The nanobody in this study covered a surface made mostly of β-strands and adjoining loops on a periplasmic or secreted lipoprotein from Pelotomaculum, possibly one domain of the full protein. All structures and binding effects were computed, and none was measured.

Target sequence: MGVTFTFEDIREICRRLGLSVRKSRNNYVLEGTDSEGNFLRVSVHWKADGRNLAKGTVSQIAKDLGFKDVADMRGFLQNKKRKR

Starting nanobody: QVQLVESGGGSVQAGGSLRLSCAASGSTSSITVMAWFRQAPGKGREGVAVINGGTVYADAVKGRFTISQDNAKNTLYLQMNSLKPEDTAMYYCAALVDGDSAQPIWRISSFDYWGQGTQVTVSS

Numbering is sequential along each chain, not by an antibody scheme, and all mutations are in the binder. In the starting model, P104 and W106 of CDR3 formed backbone hydrogen bonds with target R41 and F39, respectively. Binder A35, F37, V50 and W106 surrounded the target F39 ring. This design was the first lead.

## Variant 1

V50->F + Q103->A + I105->T was expected to bind about as well as the starting design, which remained the lead. In CDR2, F50 lay against target F39 as valine had, and CDR3 position 103 still only grazed target R41. Position 105 shifted from target N38 to L40, and binder R107 gained a salt bridge to target E36, with no evident net benefit.

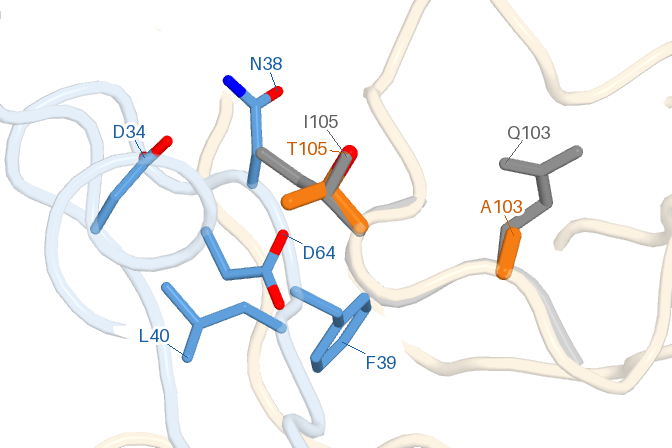
I105->T and Q103->A near target N38, F39 and L40, with old side chains gray, new ones orange and target residues blue. These views use one predicted model apiece and draw its polar contacts as dashes; the discussion ignores those that don't recur across predictions.

## Variant 2

With V56->A + P104->A + W106->Y, a much weaker binder was expected. No reliable binding pose emerged. V56 had rested on target E31, G32 and R41, P104 on D64, and W106 on F39 and R41. Shrinking all three side chains plausibly removed too much packing.

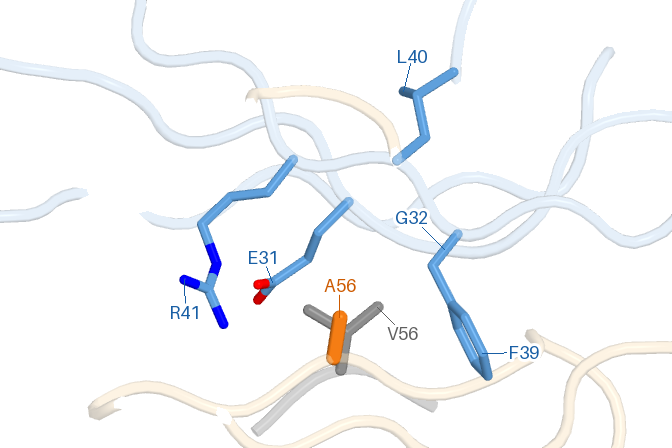
V56->A near target E31, G32 and R41.

## Variant 3

I105->L + W106->F + I108->V was also expected to be a far weaker binder, and it could not be placed with confidence. These CDR3 residues had lined target G37 to F39, with W106 also reaching R41. The mutations kept their hydrophobic character, so size and shape may matter along this strand.

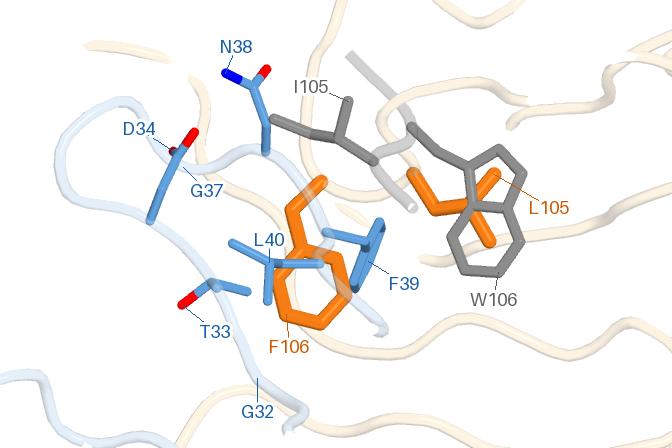
I105->L and W106->F near target N38 and F39, with the variant laid onto the earlier design's pose.

## Variant 4

For N52->D + G54->D + Q103->R, the expectation was a much weaker binder. All three positions had only brushed target R41, and no dependable pose was found. Aspartates could complement that arginine whereas R103 could repel it, but the contacts did not establish a cause.

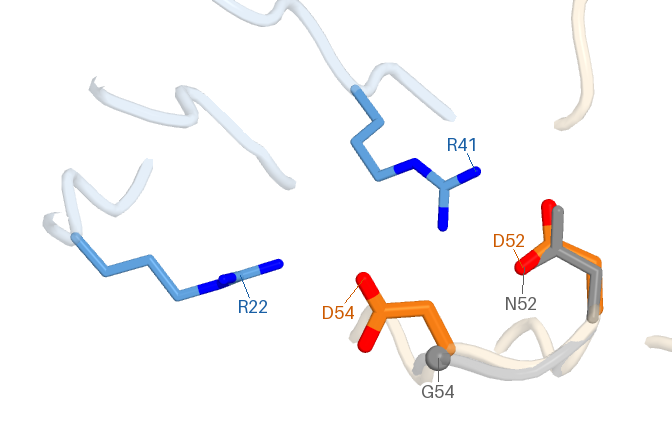
N52->D and G54->D near target R22 and R41, with the variant laid onto the earlier design's pose.

## Variant 5

P104->G + I105->Y + W106->F gave what was expected to be a far weaker binder. Its placement was uncertain. Replacing a rigid proline with glycine may have loosened the backbone that paired with target R41, while the residues against target N38 and F39 changed size as well.

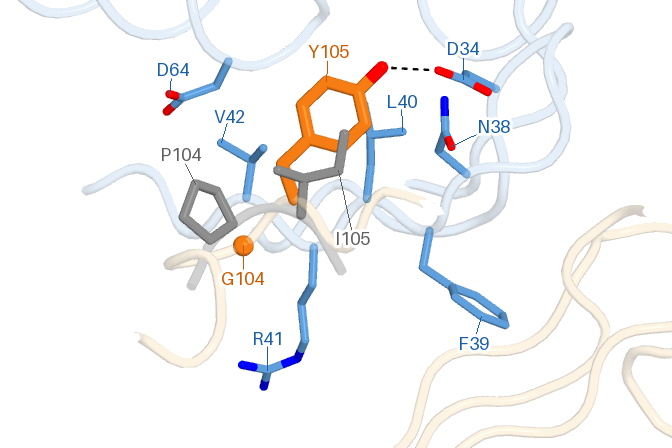
I105->Y and P104->G near target N38, R41 and D64.

## Variant 6

The variant carrying G54->D + S101->P + R107->D was expected to be a much weaker binder, with no settled pose. G54 had been peripheral and S101 had made no lasting contact, although proline could reshape CDR3. R107 had lain against target N38, and reversing its charge near target E36 may have been unfavorable.

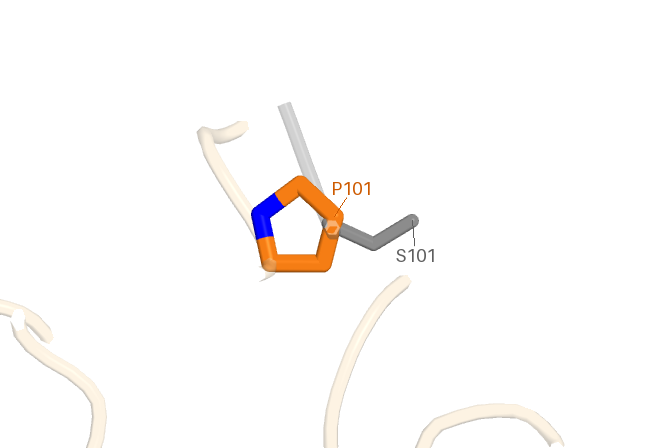
S101->P, with the variant laid onto the earlier design's pose and no target residue close enough to draw.

## Variant 7

Much weaker binding was predicted for G54->P + A58->I + I105->F. No credible complex was obtained. In CDR2, G54 and A58 had just reached target R41 and T33, respectively, while I105 had rested on N38. Backbone strain from proline or crowding by the larger side chains could account for the loss.

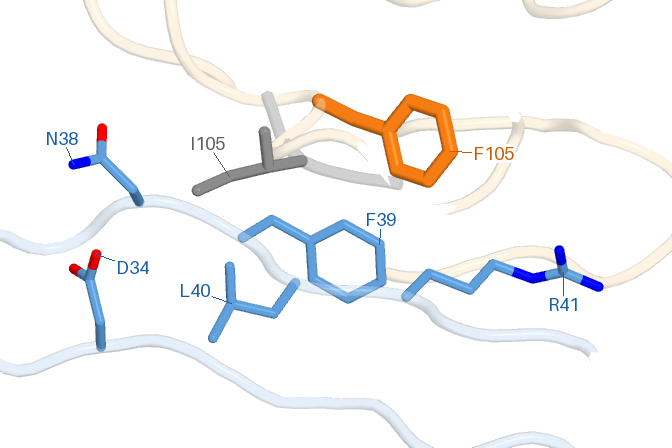
I105->F near target N38, F39 and L40.

## Variant 8

V56->F + P104->L + I108->M was expected to be a far weaker binder and gave no trustworthy pose. A phenyl ring may have overfilled the space beside target E31, G32 and R41. The other mutations replaced CDR3 residues that had hydrogen-bonded to target R41 and N38, so the causes could not be separated.

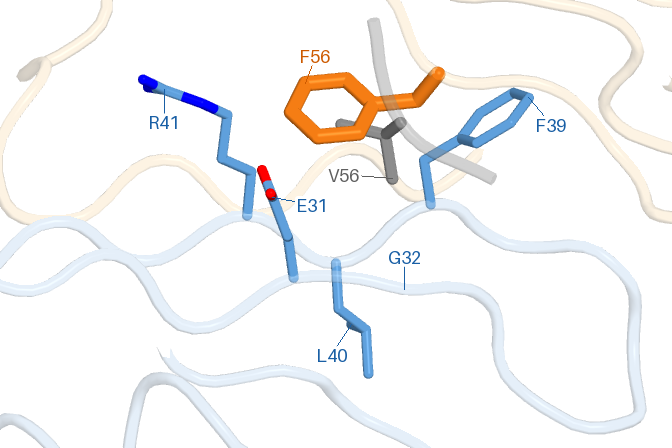
V56->F near target E31, G32 and R41.

## Variant 9

From G54->P + W106->P + R107->I, a much weaker binder was expected. The binding mode was unresolved. Proline lacks a backbone amide hydrogen, so P106 probably disrupted pairing with target F39, besides removing the indole. The residues beside target R41 (position 54) and N38 (position 107) changed too.

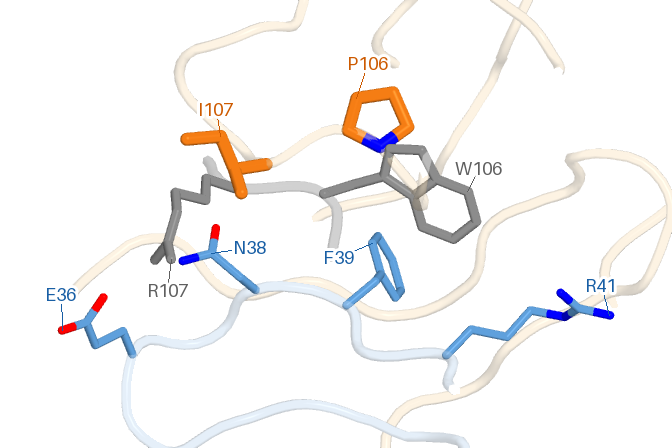
W106->P and R107->I near target N38, F39 and R41.

## Variant 10

A35->T + N52->V + Y57->N was expected to be a far weaker binder. In CDR1, T35 kept alanine's contact with target F39, and V52 gained a backbone hydrogen bond to R41. N57 still skimmed target G32 but no longer T33. These modest changes did not explain the size of the loss.

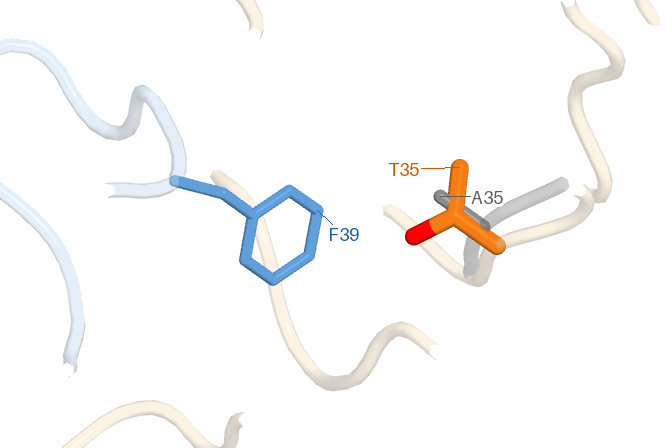
A35->T beside target F39.

## Variant 11

N52->D + G54->D + D59->L was expected to be a stronger binder and became the current lead. D52 turned a glancing contact with target R41 into a salt bridge, D54 lay at the edge of R22 and R41, and L59 met G18 as aspartate had. Charge complementarity probably helped. Variant 4 had carried the same aspartates, so the difference lay in omitting Q103->R, adding D59->L, or both.

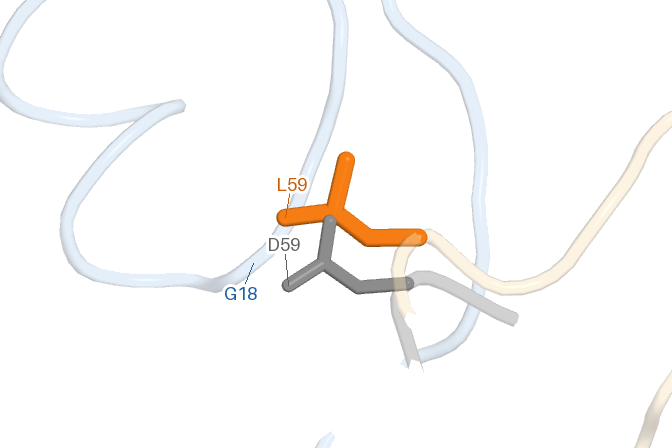
D59->L beside target G18.

## Variant 12

Relative to the current lead, V50->I + A58->S + W106->H was expected to be a weaker binder. I50 and S58 preserved the contacts with target F39 and T33. H106 kept the backbone hydrogen bond to F39 but lost tryptophan's packing against F39 and R41. This suggested a need for the large indole, consistent with the earlier replacements of W106.

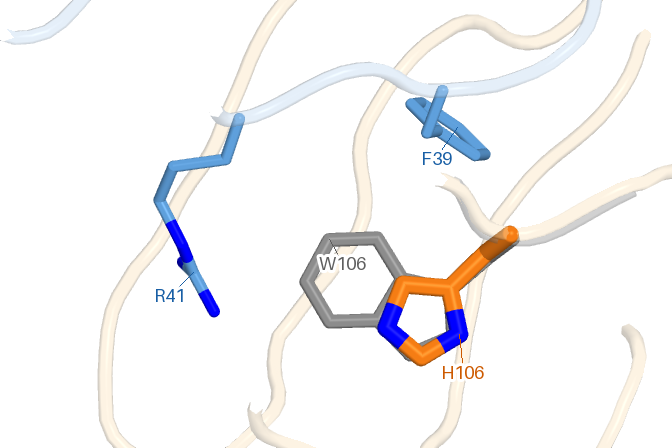
W106->H near target F39 and R41.

## Variant 13

A stronger binder was expected from V50->F + V97->P + R107->K, which became the current lead. F50 stayed against target F39, K107 stayed against N38, and position 97 still made no lasting contact. Aromatic packing or a stiffer CDR3 might have contributed, but V50->F had brought no net gain in the combination tested in variant 1.

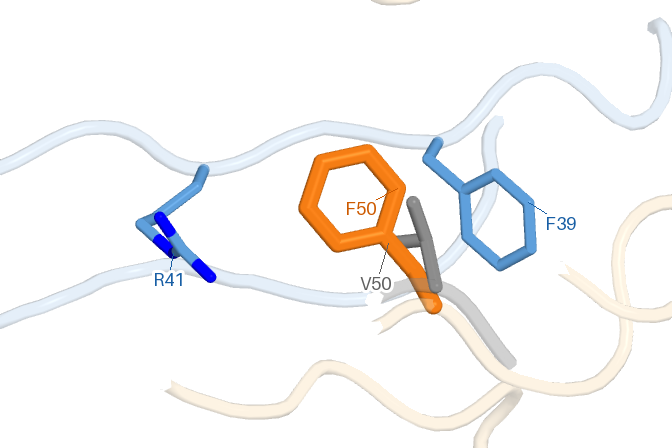
V50->F near target F39 and R41.

## Variant 14

D52->N + V56->N + L59->F was expected to be a much weaker binder than the current lead. Neutral N52 lost the salt bridge to target R41. N56 exchanged packing on target E31, G32 and R41 for a hydrogen bond to the L40 backbone, while F59 remained on G18. The new bond apparently did not compensate for the lost charge pair and packing.

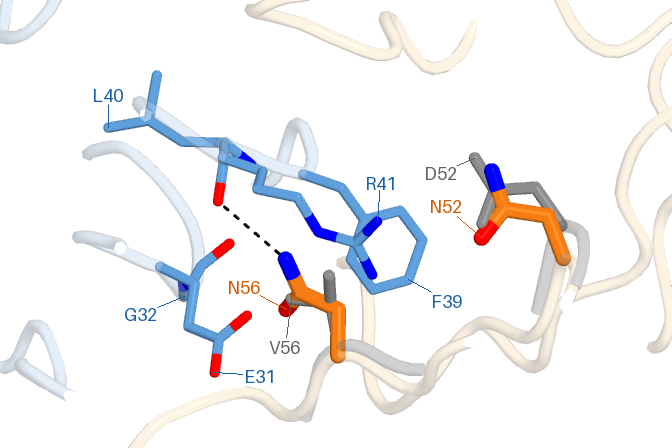
V56->N and D52->N near target E31, G32, L40 and R41.

## Variant 15

With Y57->N + L59->F + I108->N, the expectation was a far weaker binder. N57 drifted from target G32 toward R41, and F59 moved from G18 to E31 and G32, which binder V56 no longer contacted. N108 kept the backbone hydrogen bond to target N38 but lost the packing on G37. Binder F50 gained contact with target R41, but the lead's salt bridge from D54 to target R22 disappeared. Together these changes suggested a shifted, poorer fit.

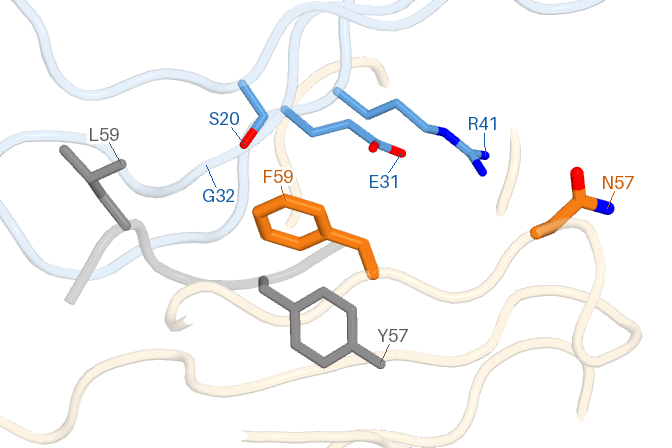
L59->F and Y57->N near target S20, E31, G32 and R41, with the old binder laid onto the new pose.

## Variant 16

F50->V + L59->D + K107->R, which restored three starting residues, was expected to be a weaker binder than the current lead. The positions kept their respective target partners, F39, G18 and N38, so the contacts offered no explanation. At least one of F50, L59 and K107 evidently contributed.

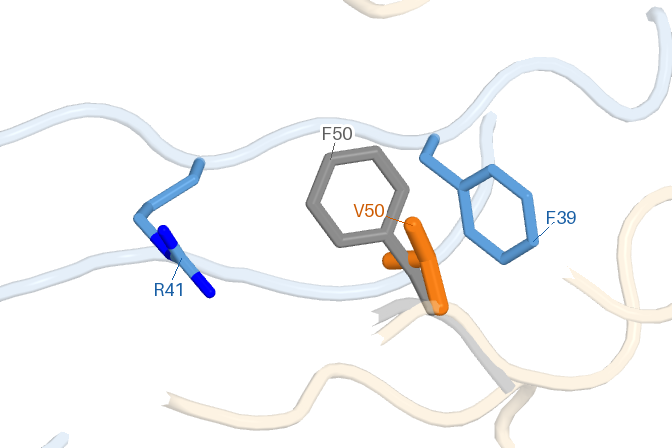
F50->V near target F39 and R41.

## Variant 17

T55->V + V56->I + I105->T was expected to be a stronger binder and became the current lead. I56 retained valine's contacts with target E31, G32 and R41 and also reached F39, plausibly filling the space better. V55 stayed marginal to target E31 and R41, and T105 traded packing on L40 for light contacts nearby. No mutation was tested alone.

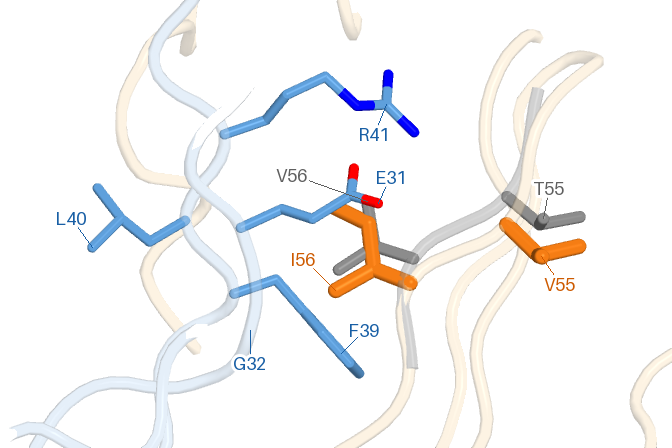
V56->I and T55->V near target E31, G32, F39 and R41.

## What the predictions favored

Variant 17 was the best design overall, combining the mutations of variants 11, 13 and 17. It had a confidently modelled interface and was expected to be a much stronger binder than the starting nanobody.

Final sequence: QVQLVESGGGSVQAGGSLRLSCAASGSTSSITVMAWFRQAPGKGREGVAFIDGDVIYALAVKGRFTISQDNAKNTLYLQMNSLKPEDTAMYYCAALPDGDSAQPTWKISSFDYWGQGTQVTVSS

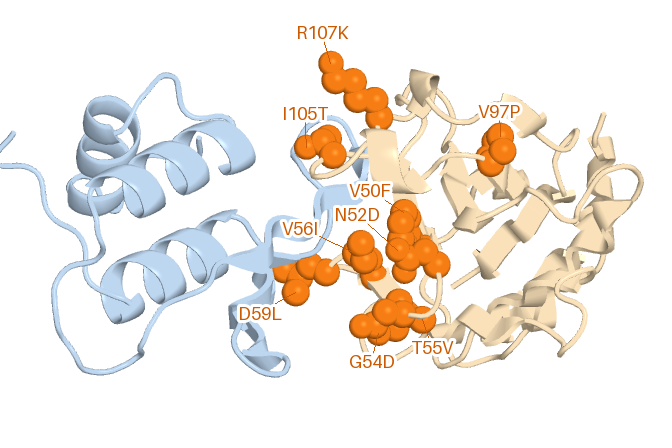
The final complex, with the target pale blue, the binder pale orange and side chains that differ from the start as orange spheres.

The predictions favored a binder that paired with the target backbone through G47, P104 and W106, and enclosed target F39 with A35, F37, F50, I56 and W106. Tryptophan appeared to suit position 106, and a medium-sized, branched aliphatic residue position 56. Acidic D52 and D54 complemented target R41 and R22. At the margins, binder I108 covered target G37, K107 lay against N38, L59 met G18, and K62 hydrogen-bonded to S20.

The predictions disfavored combinations that replaced P104, W106 or I108, placed alanine, asparagine or phenylalanine at position 56, removed the charge of D52, or introduced P54, N57, F59 or R103. Because mutations were always made in groups, these preferences remained inferences.